The target was a bacterial phage tail spike protein, or possibly a single domain of it, and the binder was a nanobody.

Target sequence: RQEIEWIASYLADITTAKPYAPGKFEKKTTSEALKDVLSDTGWEVSEQTEYDGLRTTSWTSYQTRYEVLKQLCTTYKMVLDFYIELSSNTVKGRYVVLK

Starting nanobody: QVQLVESGGGLVQAGGSLRLSCAASGSDLDYSIMGWYRQAPGKERELVAAIDVKGKPNYADSVKGRFTISRDNAKNTVYLQMNSLKPEDTAVYYCNFVAIYRLRRGFSPDMYWGKGTPVTVSS

Here is the predicted structure of the unmutated complex.
């Protein structure tokens, strides 16, 4: 309801963030990779994000942050999830889970 | 799941205008972010304009004052009115649609891209 509206509005911070040039994540945990992708977006890595070893993934063309997030789902065989934390009608935090 | 149909591109002289539209069809899309990106050959894809679920627009600095984004929620359609076009606006313009689906305990966004519509601005 109202939470979905906030999440929709805040996702623009990810989709409009500076895209990635061709590159890679080499031998990163899920949390490390996710933290990089969410940098400067106002979104944080949730403590619910699971560990599944170190993995490597790369991209050969410019990618939006969101496209890299979806690539992480494939790389770690996990599901991407978004939520917000409220305190007194105020958004206290914005979190991304990969598990 | 979601199909995007772009229209309105083409060839136009500098100083001219074009209106792009992109209609989303498929699932119920009450909560979405709609937008336009563009990519010229050899350049990175860049945001042109986006409009959130409440109708708040966001523009790249290079197009502010010349381009206007709007949406028609009844038709799930986003528009980009492009005025005072310049040769540097030449690019393939891509419709972007972010749908948000409720899961059992959270939300999952899905991002969709149109096939792109070429815009050429000649001098």
């Amino acid at each position: 309801r109202q939470e979905i509206e906030w999440i929709a509005s805040y996702l623009a911070d990810i989709t409009t963030a500076k895209p990635y040039a061709p590159g890679k994540f080499e031998k990163k945990t899920t949390s490390e990779a996710l933290k990089d992708v969410l940098s400067d977006t106002g979104w944080e890595v949730s403590e619910q994000t699971e560990y599944d070893g170190l993995r490597t993934t790369s991209w050969t063309s410019y990618q939006t942050r969101y496209e890299v997030l979806k690539q992480l789902c494939t790389t770690y065989k996990m599901v991407l999830d978004f939520y917000i934390e409220l305190s007194s009608n105020t958004v206290k935090g914005r979190y991304v889970v990969l598990k | 799941q979601v199909q995007l149909v772009e229209s309105g591109g083409g060839l136009v002289q500098a100083g001219g205008s074009l209106r792009l539209s992109c209609a989303a069809s498929g699932s119920d899309l009450d909560y979405s972010i709609m937008g336009w990106y563009r990519q010229a050959p050899g350049k990175e894809r860049e945001l042109v304009a986006a409009i959130d679920v409440k109708g708040k627009p966001n523009y790249a600095d290079s197009v502010k004052g010349r381009f206007t984004i709007s949406r028609d929620n009844a038709k799930n359609t986003v528009y980009l009115q492009m005025n005072s076009l310049k040769p540097e606006d030449t690019a393939v313009y891509y419709c972007n649609f972010v749908a948000i689906y409720r899961l059992r305990r959270g939300f999952s966004p899905d991002m969709y891209w149109g096939k792109g519509t070429p815009v050429t601005v000649s001098s």

The site comprised the target's helical residues from E3 to T16 and around Y66, a strand from V79 to F82, and adjoining loops. Numbering is sequential along each chain and follows no antibody scheme. All structures and binding effects here were computed, and only experiments could confirm them. The starting nanobody, which could not be placed reliably on the target, was the first incumbent.

## Mutant 1

Taken together, L103R and F107Y were predicted to bind the target far more tightly than the incumbent. A defined pose emerged with both CDR3 residues engaged. R103 lay against target V79 and formed a salt bridge with D81, a pairing leucine cannot offer. Y107 rested on target E3, I4 and I7, with a backbone hydrogen bond to F82. The pair shared the credit and was carried forward.

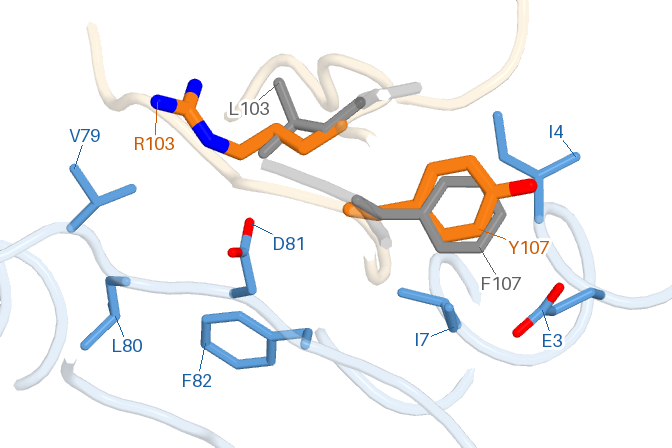
F107Y and L103R, old side chains gray and new ones orange, with target residues including E3, I4, I7 and D81 in blue. Each close-up shows one of several predicted models, with close polar atoms joined by dashes; some don't hold up in repeat predictions, and the text doesn't count them.

## Mutant 2

Given Y107L and M111H in CDR3, the binder was expected to bind far worse, and the incumbent stayed. No reliable pose remained. Y107 had covered target E3, I4 and I7, and M111 had met target T64 and Y66, so either loss of packing could have been responsible.

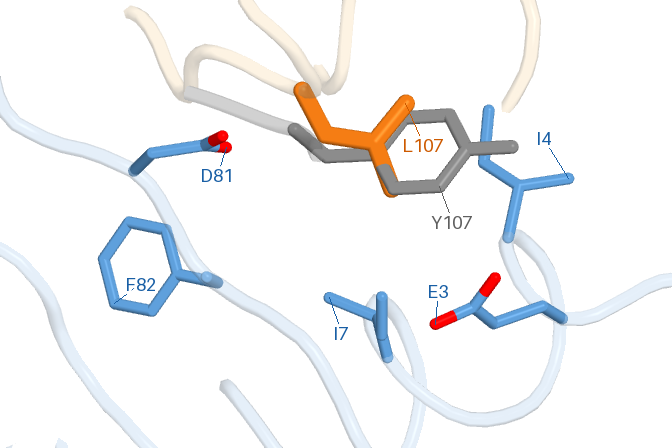
Y107L with target E3, I4, I7, D81 and F82.

## Mutant 3

For R103Y with S108N in CDR3, the computed call was worse, and neither was kept. Tyrosine still lay against target V79 and D81 but could not form the salt bridge. Asparagine lost serine's hydrogen bond to the target L80 backbone. Packing apparently could not replace these polar links to the strand.

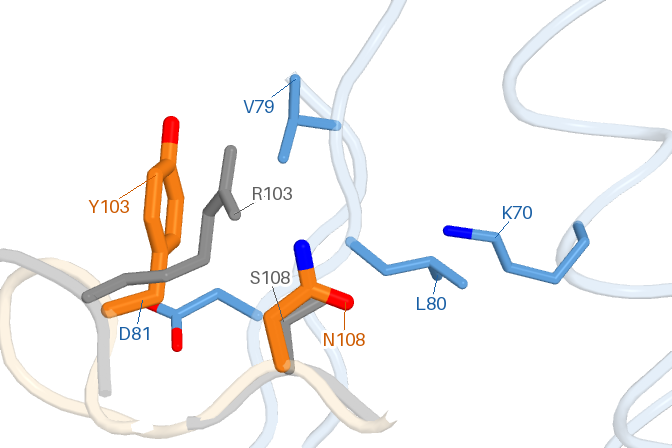
R103Y and S108N with target K70, V79, L80 and D81.

## Mutant 4

Judged against the incumbent, P109A improved predicted binding and was adopted. This CDR3 proline had contacted target L11, Y66 and F82. Alanine kept only Y66 but added a backbone hydrogen bond to it, plausibly because it has the amide hydrogen that proline lacks. Binder Y107 also gained a hydrogen bond to target E3, while binder R45 lost its salt bridge with target E67.

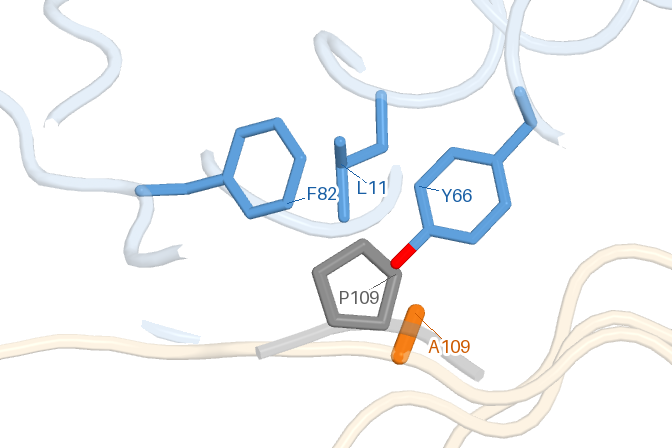
P109A with target L11, Y66 and F82.

## Mutant 5

When R105N and Y107D were applied in CDR3, binding was predicted to weaken, so both were dropped. Position 105 made little contact either way. D107 lost tyrosine's hold on target E3, I4, I7 and F82, and binder R103 and S108 lost their bonds to the strand. A short, negative side chain probably fitted poorly beside the target's isoleucines and acidic E3.

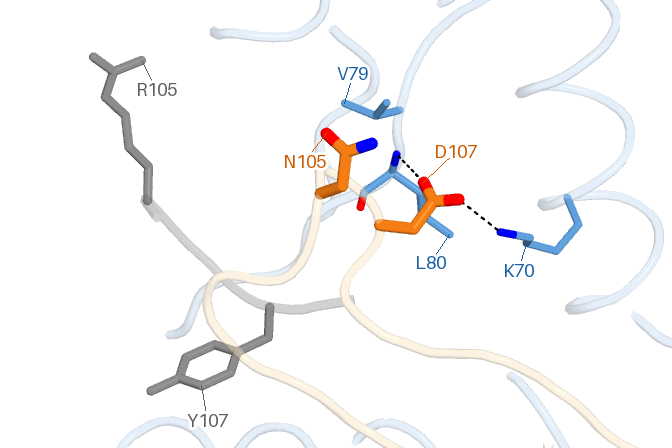
Y107D and R105N with target K70, V79 and L80, the old binder overlaid on the new pose.

## Mutant 6

The mutant carrying I33V in CDR1 and A109I in CDR3 was modelled as binding far less tightly than the incumbent, which stayed. The pose changed: residue 33 moved from target L11 and A12 to I4, and residue 109 left target Y66 for I7, L11, F82 and I84. Branched isoleucine may not have fitted where alanine sat.

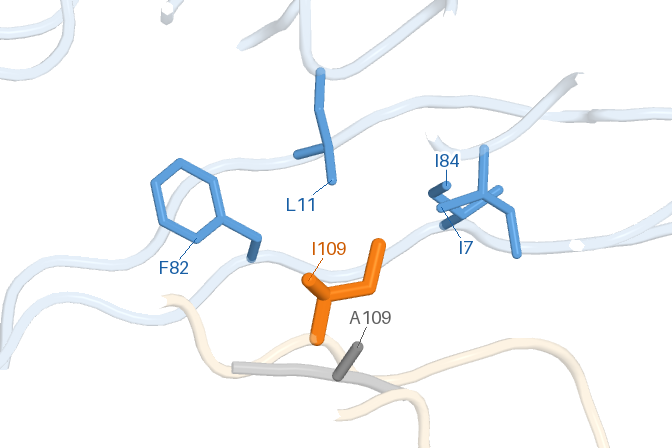
A109I with target I7, L11, F82 and I84, the old binder overlaid on the new pose.

## Mutant 7

Given V98L, the binder was expected to bind better, and it became the incumbent. This CDR3 residue kept its contact with target T15 and added Y66, suggesting that leucine's extra length brought nonpolar surface to the ring. Binder N58 also reached target T16, while binder M111 left T15.

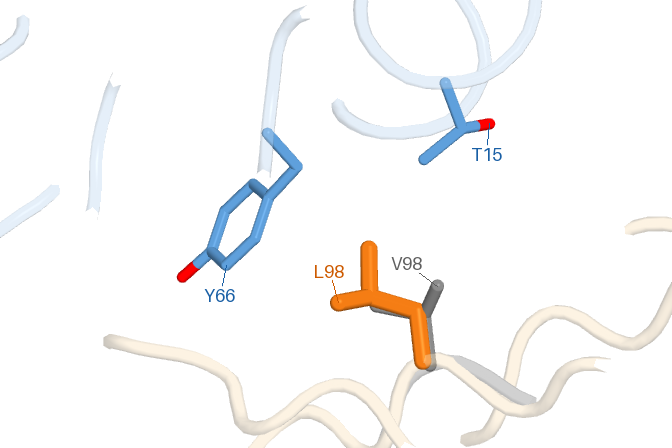
V98L with target T15 and Y66.

## Mutant 8

For I33V in CDR1 with I100V in CDR3, the computed call was better, and both were retained. V33 kept target A12 but released L11, and V100 kept target A8 but released I4 and L11. Meanwhile, binder D52 gained a hydrogen bond to target S9, and binder V53 settled against the same serine. The smaller side chains may have let CDR2 approach the helix.

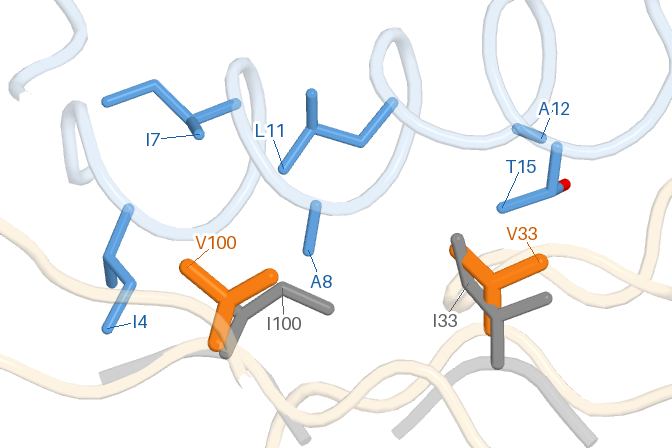
I100V and I33V with target I4, A8, L11 and A12.

## Mutant 9

Judged against the incumbent, N58K made essentially no difference to predicted binding and was not adopted. Both side chains at this CDR2 position leaned on target T16. Lysine added a hydrogen bond there, perhaps worth little in competition with water.

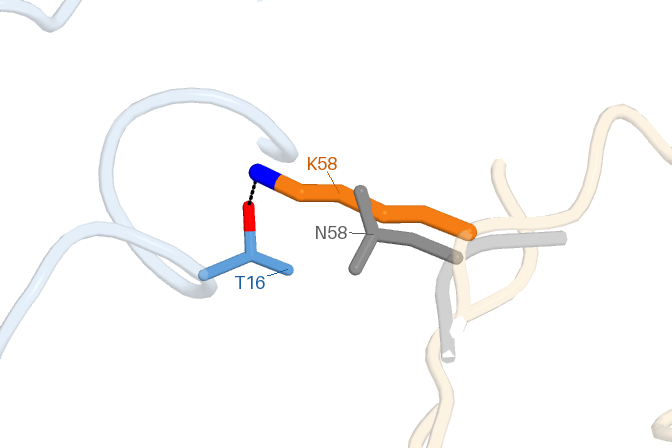
N58K with target T16.

## Mutant 10

When V33W and Y107R were applied, binding was predicted to weaken sharply, and the incumbent stood. The binder had no dependable placement. Tryptophan may have crowded CDR1 against target A12, while arginine in CDR3 removed the ring that had covered target E3, I4 and I7.

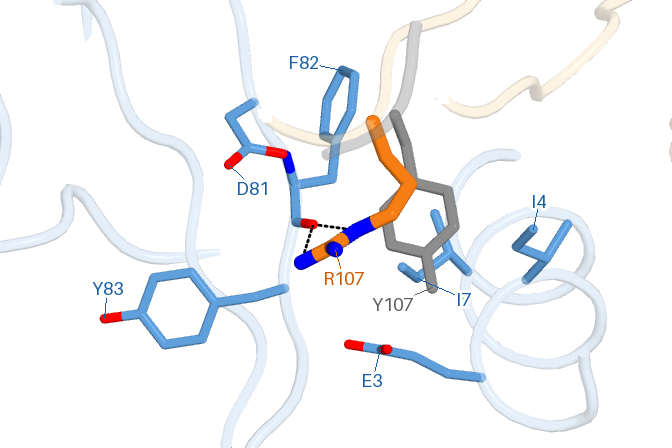
Y107R with target E3, I4, I7, D81, F82 and Y83.

## Mutant 11

Taken together, L98T, V100S, R102L and Y107K were predicted to bind far less tightly and were discarded. No clear pose survived these CDR3 changes. Binder R102 had only grazed the target, but L98, V100 and Y107 had covered largely nonpolar surface, including target L11, A8 and I7, which their more polar replacements probably suited poorly.

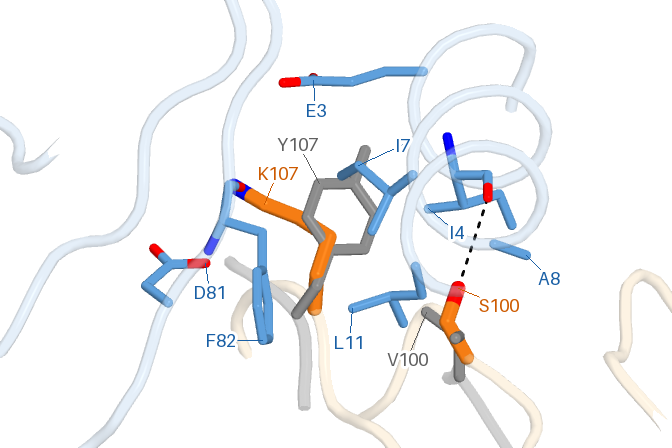
Y107K and V100S with target E3, I4, I7, A8 and L11.

## Mutant 12

Given V33I in CDR1 and G106T in CDR3, the binder was expected to bind worse, so neither was kept. I33 regained target L11. T106 hydrogen-bonded to target D81, which glycine had only brushed, and reached Y83. Despite these and other gains, binder D52 and V53 lost their interactions with target S9, and binder N58 left T16. Added bulk may have displaced CDR2.

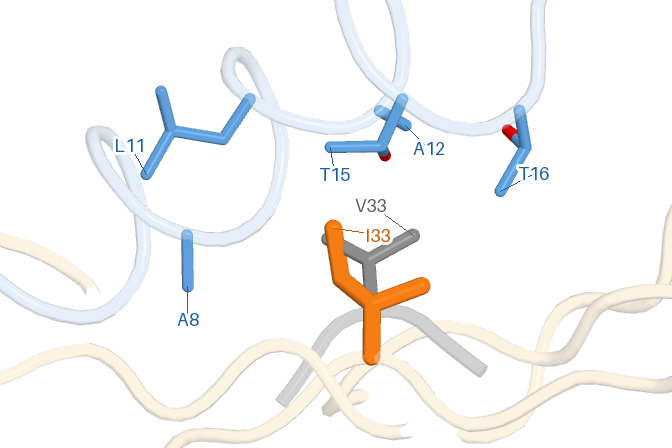
V33I with target A8, L11, A12, T15 and T16.

## Mutant 13

For V100W, the computed call was far worse, and valine stayed. This CDR3 position had touched target A8, whereas tryptophan spread over I4, I7, A8 and L11. The broader contact did not explain the result, though the large ring may have been hard to accommodate against the helix.

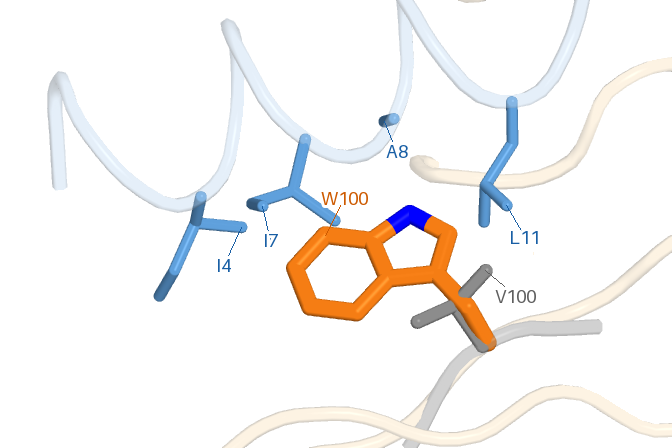
V100W with target I4, I7, A8 and L11.

## Mutant 14

Judged against the incumbent, D52W, G106A, Y107D and D110S greatly diminished predicted binding and were rejected. In CDR2, W52 touched target S9 without aspartate's hydrogen bond. In CDR3, position 106 remained marginal, D107 lost target E3, I4 and I7, and S110 gave up a salt bridge with target K70. Any of these losses could have contributed.

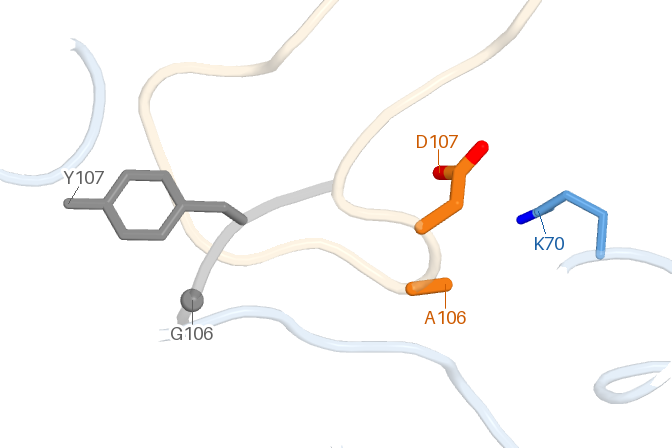
Y107D and G106A with target K70, the old binder overlaid on the new pose.

## Mutant 15

When R102F was applied in CDR3, binding was expected to remain about the same, and the incumbent stayed. Phenylalanine rested on target I4, which arginine had only skimmed. Binder D52 and A109 also gained packing against target S9 and F82 respectively, apparently with little net benefit.

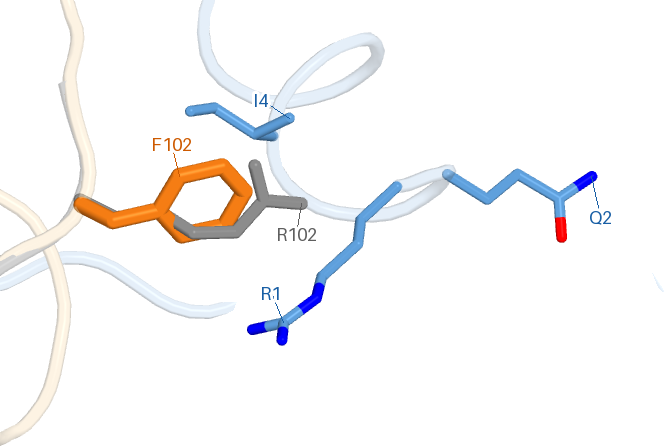
R102F with target R1, Q2 and I4.

## Mutant 16

Taken alone, L98P was predicted to bind far less tightly and was set aside. Leucine had spanned target L11 and Y66, whereas proline made no lasting contact. Binder Y31, D52 and V53 also lost interactions with target I4, S9 and A8 respectively. Proline may have distorted the base of CDR3 and shifted the neighbouring loops.

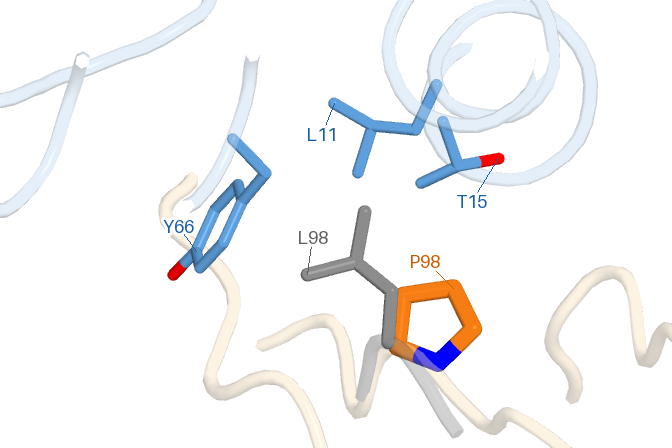
L98P with target L11, T15 and Y66.

## Mutant 17

Given V100I and M111Q in CDR3, the binder was expected to bind worse, and the incumbent remained. I100 regained target I4 and L11, but binder L98 lost L11. Q111 kept target Y66 and lost E67. Crowding around target L11 and the exchange of methionine for a polar amide were both plausible causes.

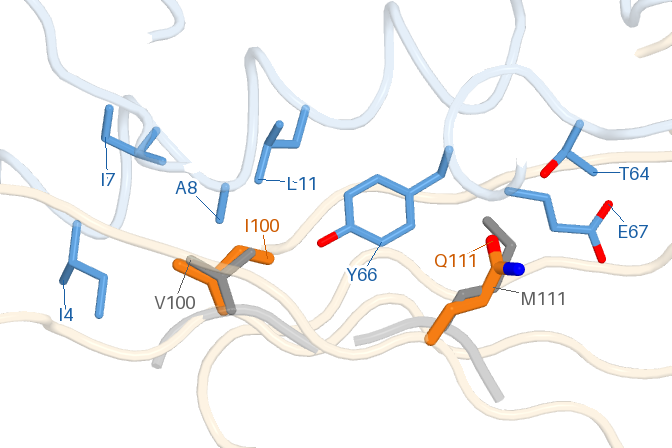
V100I and M111Q with target I4, A8, L11, Y66 and E67.

## Mutant 18

For M34L, K54L, N58K and Y101R, the computed call was better, and all were carried forward. In CDR2, L54 settled against target S9, whereas lysine had only grazed W6, and residue 58 stayed on target T16. Residue 34 in CDR1 still made no stable contact, and residue 101 in CDR3 still only brushed target I4. Binder D52, V100 and A109 gained packing, while Y37 and M111 each lost an interaction. A closer fit around target S9 may have helped, but no substitution could be credited alone.

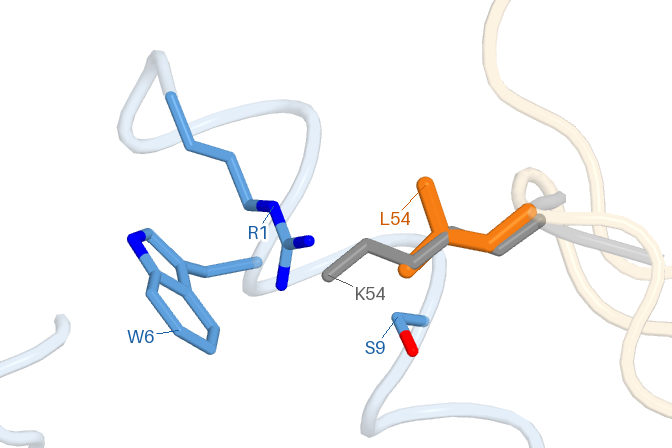
K54L with target R1, W6 and S9.

## Mutant 19

Judged against the incumbent, Y31I greatly diminished predicted binding and was not kept. The CDR1 tyrosine had covered target I4 and E5, while isoleucine reached only I4. Despite gains elsewhere, binder V33 lost target L11 and T15, and binder V53 lost S9. The broad ring probably helped seat both loops along the helix.

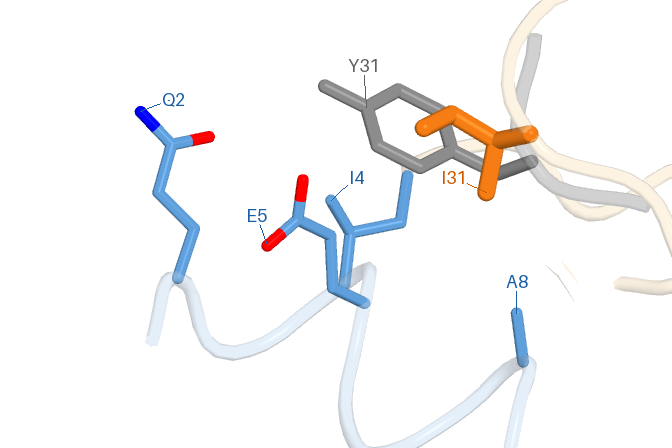
Y31I with target Q2, I4, E5 and A8.

## The resulting design

Mutant 18 was the best overall, with a confidently modelled interface and far better predicted binding than the start. It carried I33V, M34L, K54L, N58K, V98L, I100V, Y101R, L103R, F107Y and P109A.

Final nanobody: QVQLVESGGGLVQAGGSLRLSCAASGSDLDYSVLGWYRQAPGKERELVAAIDVLGKPKYADSVKGRFTISRDNAKNTVYLQMNSLKPEDTAVYYCNFLAVRRRRRGYSADMYWGKGTPVTVSS

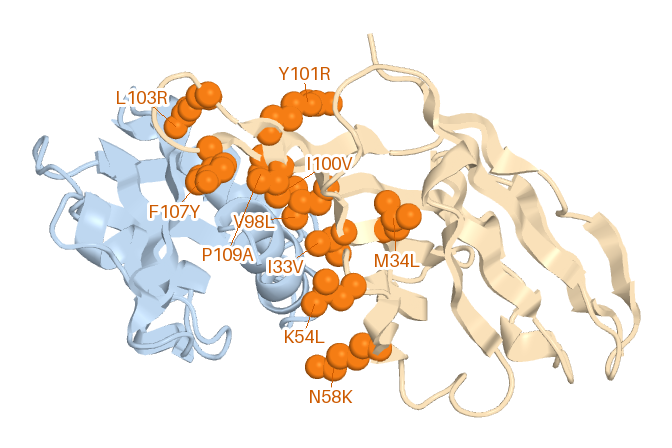
The final complex, with the target pale blue, the binder pale orange and side chains that differ from the start as orange spheres.

At the start of the target's first helix, the predictions favored tyrosines at binder positions 31 and 107, both against target I4. Along the strand they favored arginine at binder 103, paired with target D81. The evidence for 31 came from a single substitution, whereas 103 and 107 only ever changed alongside other positions.

Around target L11 and Y66, the predictions favored leucine at binder 98 and alanine at 109, each supported by a single substitution, and more tentatively methionine at 111. Facing target A8 and A12, they favored compact valines at binder 100 and 33, with binder D52, V53 and L54 gathered around target S9. Binder positions 58 and 102 tolerated the alternatives tried.

The predictions argued against proline at binder 98 or 109, extra bulk at 33, 100 or 109, and replacing either key tyrosine with an aliphatic residue or Y107 with a charged one. They favored side chains sized to let all three loops meet the helix together, even where a larger residue would have touched more of the target.